# A minibinder on a YdhG-like domain

Let's begin with the surface that the binder covered. The target, a YdhG-like domain-containing protein from Alphaproteobacteria, offered a patch of strands and loops rich in aromatic side chains and glycines, with helices and charged groups alongside. Every structure and outcome here was computed, and none came from an assay.

Target: MTGRKTSAEVEAYLDQIPEPQRALLERIRDVVWAEAPDAEEVIAYGIPTFKLSGNLVHYAAFKNHLSFFPGGTAHNEALKDELQGYRIAKGTIQFTLDKPLPDDLVRKIVRLRIAENRELAAARKASKKKG

Starting binder: EELLSVVTINVNGEKYSEEDEENYGEPVSYDKEDDTITVLGQTFRFPPLSDDVEETVDIEIEVGLRTIYVEITRRGNIFRVRFFRR

Folding the sequences together gives this model.
């Protein structure tokens, strides 16, 4: 907990979310922090956003569901068996109170995103040296 | 009212930023198979227009107890998506 780079705006967002929805979002937060301790957490696009060499993942509560935004599509192929039973909509994994995202699934998605951001950062660095 | 974020995306899903650090991972995507744009997990049909026409659509997305206002502008093959609150 100490050393988490979050913002007052994220805490204000979470304060407005009633239980038990808030607990599900906090669970996602804990998994992300465990995998990406150097990430920064801000509000971007109006929703809680983790950044690590760019956008990492997002999460939010909606009226009738919650969403995890993995920020890419690599998870669709690599994790498709584990994603069965969740509604997947173009960059969004929707879940509900009665079927939360398992911590291991969130962890695997975050690991894929860290690897992608690392590759993109390396590509940006290579591009700047050639330009 | 306050501008929160801006995303520029083309019909091939390529995202553009004046700053490179946030070019990937935005919660915005376009699907050319069905002419839809998805913003914060909500999908809207946005059919092609002629190259010299600019169309703007304003939408509201409820996130938790907050409303996020989104302005989607299409010109040719480029979308500009602005997120703001009031």

The binder laid a loop, including Gly25 and Pro27, against the target's Tyr45, His58 and Phe69. Its Ser5 also met that tyrosine, while its Val63 rested on the target's Tyr13, Ile47 and Phe62. Each mutant was built from the best design so far and compared with it.

## Leu4Phe + Phe83Tyr

With Leu4Phe + Phe83Tyr, the complex was predicted to be less stable. The binder's Phe4 lay against the target's Tyr45 and Gly46, where leucine had only brushed Gly46, and position 83 stayed on Tyr45. But the binder's Ser5 lost its hydrogen bond to the Tyr45 backbone, perhaps outweighing the added packing.

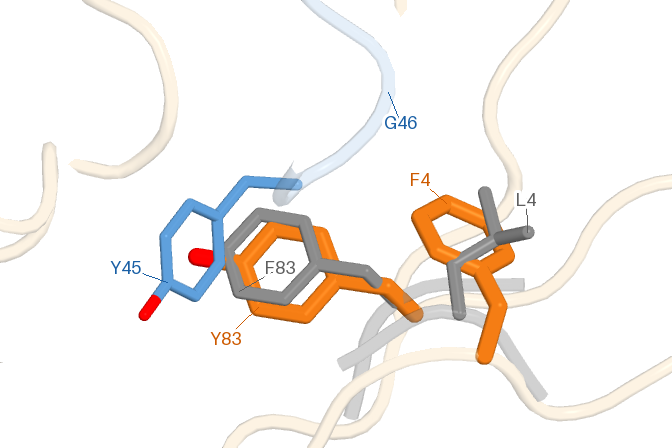
Leu4Phe + Phe83Tyr near the target's Tyr45 and Gly46, with old side chains gray, new ones orange and target residues blue. Dashes in these pictures mark polar contacts in a single prediction; only those that persist from model to model count as bonds in the text.

## Ser5Leu + Ser29Ala

Ser5Leu + Ser29Ala was predicted to lower affinity. Leucine still touched the target's Tyr45 but had no hydroxyl to bond to its backbone, a plausible cost. Position 29 remained marginal. Elsewhere, the binder's Glu22 lost its salt bridge to the target's Lys51, and new contacts from the binder's Glu21 and Val28 apparently did not compensate.

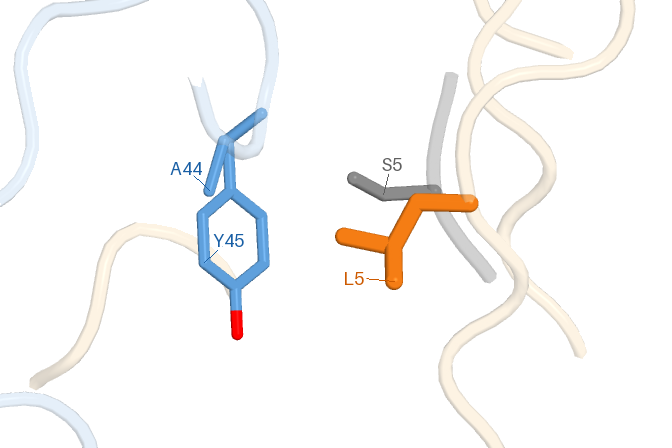
Ser5Leu beside the target's Ala44 and Tyr45.

## Gly25Tyr + Gly41Arg + Gly64Asn + Phe83Leu

This mutant looked like a far worse binder in the prediction, and no reliable pose emerged. The binder's Gly25 and Gly64 had made backbone hydrogen bonds to the target's His58 and Ala61, respectively. Glycine permits close approaches and unusual turns, so replacing it may have disrupted the fit, though no single substitution could be blamed.

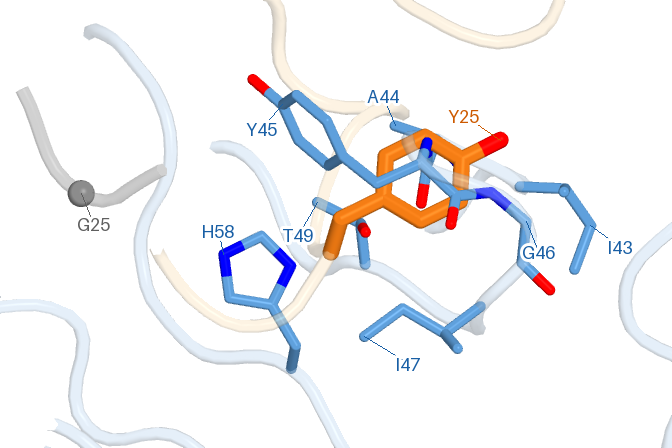
Gly25Tyr, laid onto the earlier pose, near the target's Tyr45, Ile47 and His58.

## Glu21Leu + Gly25Asn + Pro27Gly + Leu65Ile

With these substitutions, the complex was expected to be far less stable, and its arrangement was uncertain. The binder's Gly25 was replaced again, and the Pro27 ring that had nestled against the target's Tyr45, His58 and Phe69 was gone. Glycine at 27 probably sacrificed both packing and rigidity.

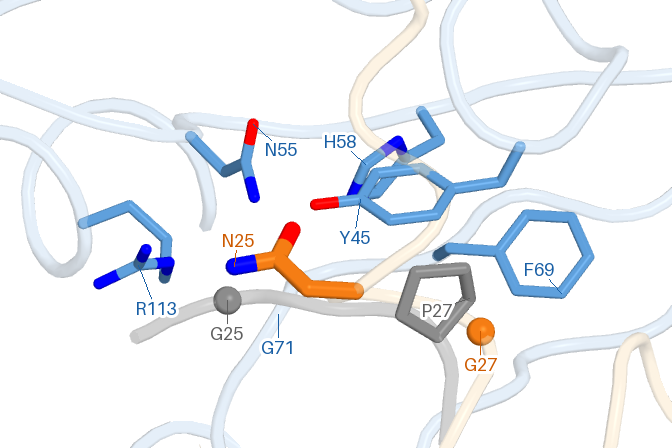
Pro27Gly + Gly25Asn, laid onto the earlier pose, near the target's Tyr45, His58 and Phe69.

## Glu62Pro + Arg66Lys

Glu62Pro + Arg66Lys came out as affinity-lowering in the prediction. The binder's Arg66 had leaned on the target's Tyr13, whereas lysine, lacking arginine's flat guanidinium group, found no steady partner. Proline, an awkward residue for a strand, only grazed the target. The binder's Ile61 gained the target's Phe62, but its Val63 slipped off the target's Ile47.

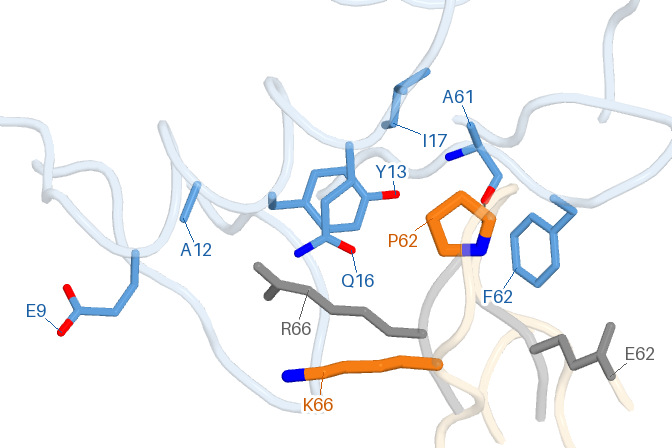
Arg66Lys + Glu62Pro near the target's Tyr13, Ala61 and Phe62.

## Leu4Phe + Asp34Glu + Leu40Phe + Phe83Tyr

This combination looked like a much poorer binder computationally, with no trustworthy pose. Leu4Phe + Phe83Tyr had done less harm alone, which cast suspicion on the additions. The binder's Asp34 had formed a salt bridge with the target's Lys90, and its Leu40 had touched the target's Ile47, where phenylalanine may have been too bulky.

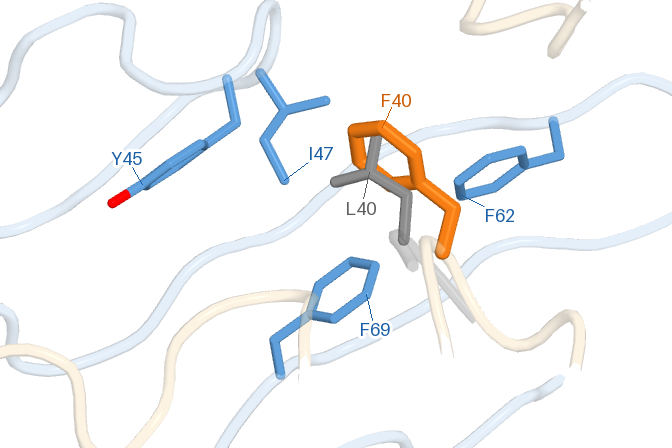
Leu40Phe near the target's Tyr45, Ile47, Phe62 and Phe69.

## Asp20Asn + Glu26Met

With Asp20Asn + Glu26Met, the complex was predicted to be far more stable, and this became the best design so far. The contacts explained little. In the binder's loop, Asn20 just grazed the target's Arg124, and Met26 lay on the target's Tyr45 as glutamate had. Shedding negative charge from an acidic loop may have helped, especially beside an aromatic ring, but the substitutions were not separated.

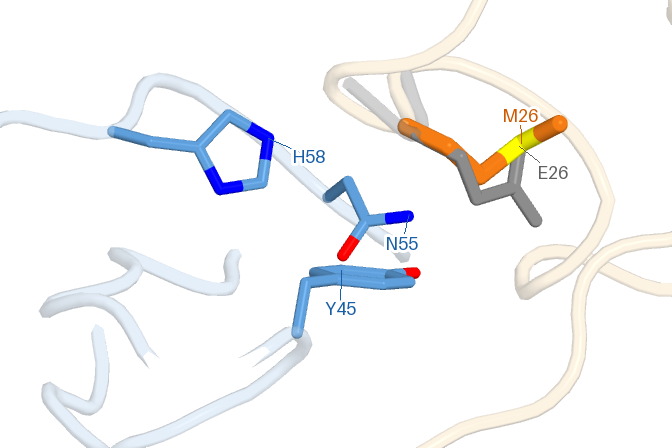
Glu26Met near the target's Tyr45, Asn55 and His58.

## Leu4Thr + Glu22Asp + Glu62Asn + Ile68His

This set was computed to reduce affinity. The binder's shorter Asp22 rested on the target's Gly54 instead of reaching its Lys51, so a salt bridge disappeared. The binder's His68 added a hydrogen bond to the backbone of the target's Gly46, but its Thr36 lost one to the target's Lys90. Positions 4 and 62 made little contact before or after.

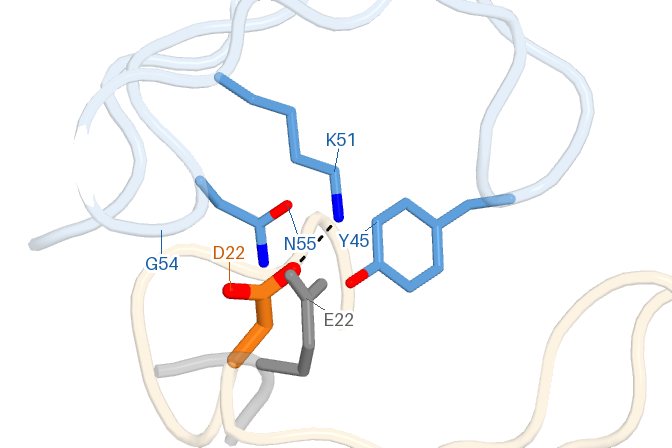
Glu22Asp near the target's Lys51, Gly54 and Asn55.

## Ser5Ile + Glu18Gly + Pro27Leu + Gly64Met

This mutant looked like a far weaker binder in the model, and the pose shifted. The binder's Ile5 could not make serine's hydrogen bond, and its Leu27 missed the target's Ile47, which proline had by then reached. The binder's Met64 and Met26 gained packing, but its Tyr24 lost contacts with the target's Asn55, Arg113 and Glu116. The larger side chains may have displaced the loop.

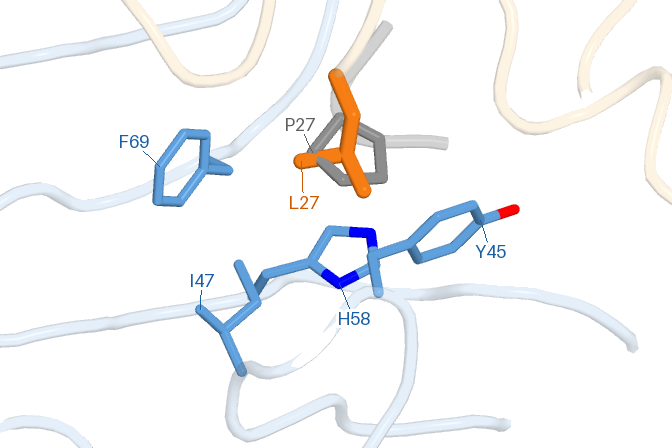
Pro27Leu among the target's Tyr45, Ile47, His58 and Phe69.

## Glu19Gln + Glu22Leu + Gly25Arg + Met26Gln

With these changes, the modelled complex was far less stable and had no dependable pose. Leucine could not keep the salt bridge from the binder's position 22 to the target's Lys51. The binder's Gly25 had bonded through its backbone to the target's His58 and Gly71, probably leaving little room for arginine. Removing acidic residues was evidently no general recipe.

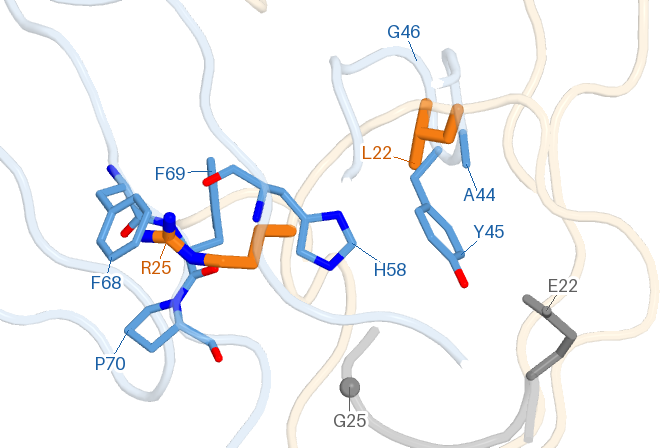
Gly25Arg + Glu22Leu, laid onto the earlier pose, with the target's Tyr45, His58 and Phe69.

## Val7Asp + Tyr24Pro + Met26Ser + Leu65Ala

This combination was predicted to enhance affinity and became the best design so far. The binder's Asp7 added a hydrogen bond to the target's Tyr45 while keeping valine's packing. Its Pro24 gave up tyrosine's contacts with the target's Asn55 and Arg113, stayed against Glu116 and Leu120 without the Glu116 hydrogen bond, and bonded backbone to backbone with Gly72.

The binder's Ser26 only skimmed the surface, while its Ala65 settled against the target's Gln16. Its unchanged Asn23 now hydrogen-bonded to the target's Tyr45 and Asn55, and its Glu22 backbone to the target's Arg124. A reorganized loop may explain the gain, though the credit belonged to the whole set.

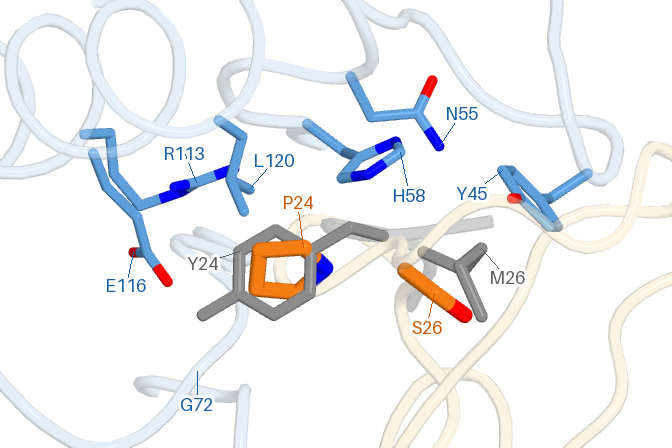
Tyr24Pro + Met26Ser near the target's Tyr45, Gly72, Glu116 and Leu120.

## Ser5Leu + Glu22Gly + Asn23Gly + Pro27Val

This mutant looked like a far worse binder in the calculation. The binder's positions 5, 22 and 23 all lost their hydrogen bonds, and its Val27 missed the target's Phe69. Even the unchanged binder residues Gly25 and Ser29 let go of the target's His58 and Lys90, respectively, suggesting a looser loop.

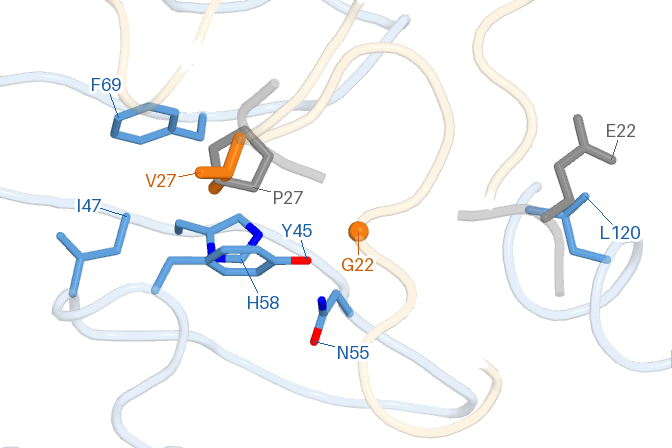
Pro27Val + Glu22Gly near the target's Tyr45, Asn55, His58 and Phe69.

## Asn23Ser + Pro24Asn + Ser26Leu + Ser29Trp

Given these substitutions, the complex was expected to be much less stable. The binder's Ser23 found no steady partner, and its Asn24 traded the bond to the target's Gly72 for bonds to Asn55 and Asn117. The binder's Leu26 and Trp29 added packing, but its Ser5 and Trp29 lacked the earlier hydrogen bonds to the target's backbone. Bulk seemed a poor substitute for those bonds.

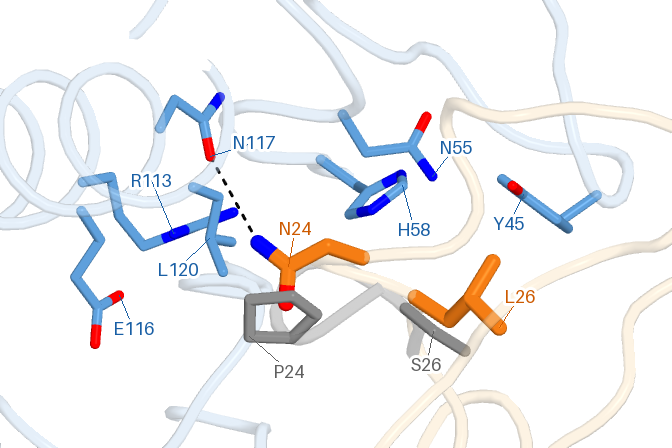
Pro24Asn + Ser26Leu near the target's Tyr45, Asn55, Asn117 and Leu120.

## Asn23Glu + Ser29Val

Asn23Glu + Ser29Val was predicted to weaken affinity. The binder's Glu23 still bonded to the target's Asn55 and gained a salt bridge to Lys51, but lost Tyr45. The binder's Val29 touched the target's Lys90 without serine's bond to its backbone. The salt bridge apparently did not repay those losses.

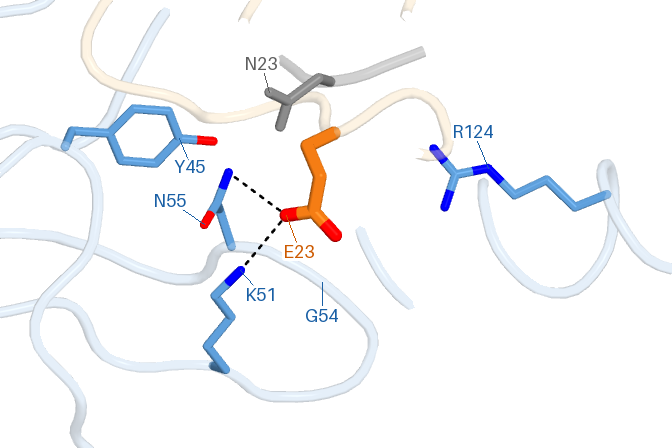
Asn23Glu near the target's Tyr45, Lys51 and Asn55.

## Asn23Thr + Pro24Tyr + Gly25Ala + Val63Phe

This mutant looked like a far poorer binder in the model. The binder's Thr23 lost asparagine's hydrogen bonds, and its restored Tyr24 kept only the target's Leu120. Its Phe63 exchanged the target's Tyr13 for Ala60. The binder's Ala25 preserved the bond to the target's His58, so this result could not be pinned on losing glycine.

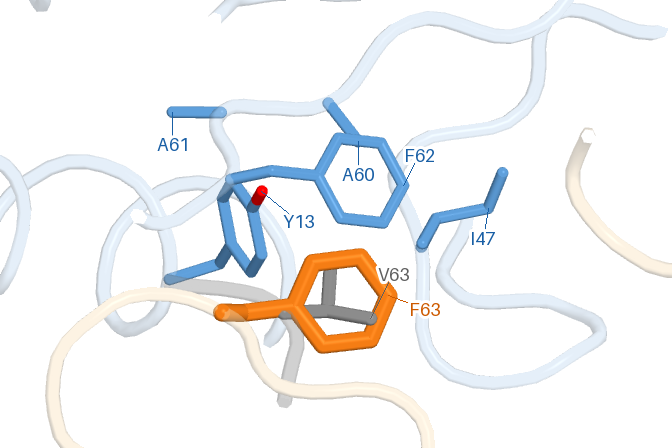
Val63Phe among the target's Tyr13, Ile47, Ala60 and Phe62.

## Glu22Asn + Asn23Glu

With Glu22Asn + Asn23Glu, the complex was computed to be less stable. The binder's Asn22 lost the backbone bond to the target's Arg124, and this time its Glu23 formed no salt bridge, merely brushing the target's Gly72. Swapping neighbors preserved the loop's charge, so placement seemed to matter.

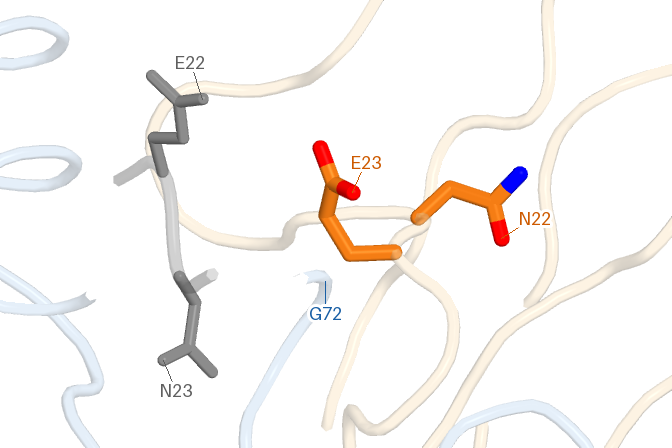
Asn23Glu + Glu22Asn near the target's Gly72, with the old binder laid onto the new pose.

## The best design overall

The best design carried Val7Asp + Asp20Asn + Tyr24Pro + Glu26Ser + Leu65Ala relative to the start. It was predicted to bind far better, with a confidently modelled interface.

Final binder: EELLSVDTINVNGEKYSEENEENPGSPVSYDKEDDTITVLGQTFRFPPLSDDVEETVDIEIEVGARTIYVEITRRGNIFRVRFFRR

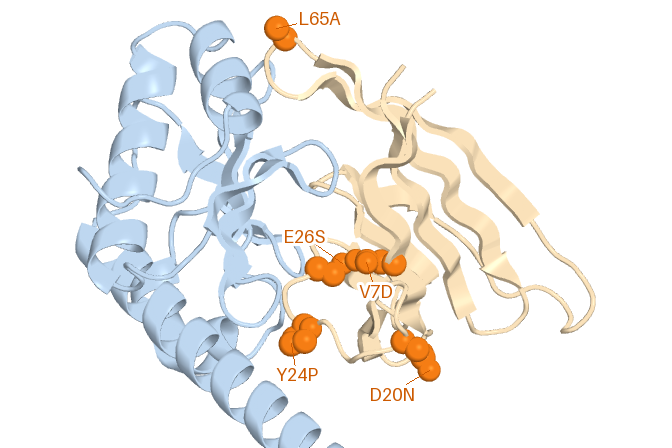
The whole final complex, with the target pale blue, the binder pale orange and side chains that differ from the start as orange spheres.

So what did this target want? The predictions favored surrounding its Tyr45 with well-placed polar groups: the binder's Ser5 for the backbone, together with Asp7 and Asn23. They favored a compact binder loop, with Pro24 against the target's Glu116 and Leu120, Gly25 at its His58, and Pro27 on its aromatic cluster. On the flanks, they favored the binder's small, polar Ser29 at the target's Lys90, medium-sized hydrophobic Leu40 and Val63 at its Ile47, and Arg66 on its Tyr13.

Most of these preferences were inferred from combined substitutions. With that caution, the predictions argued against hydrophobic residues at binder position 5, replacing the binder's Asn23, Gly25 or Pro27, and adding bulk at the expense of hydrogen bonds to the target's backbone.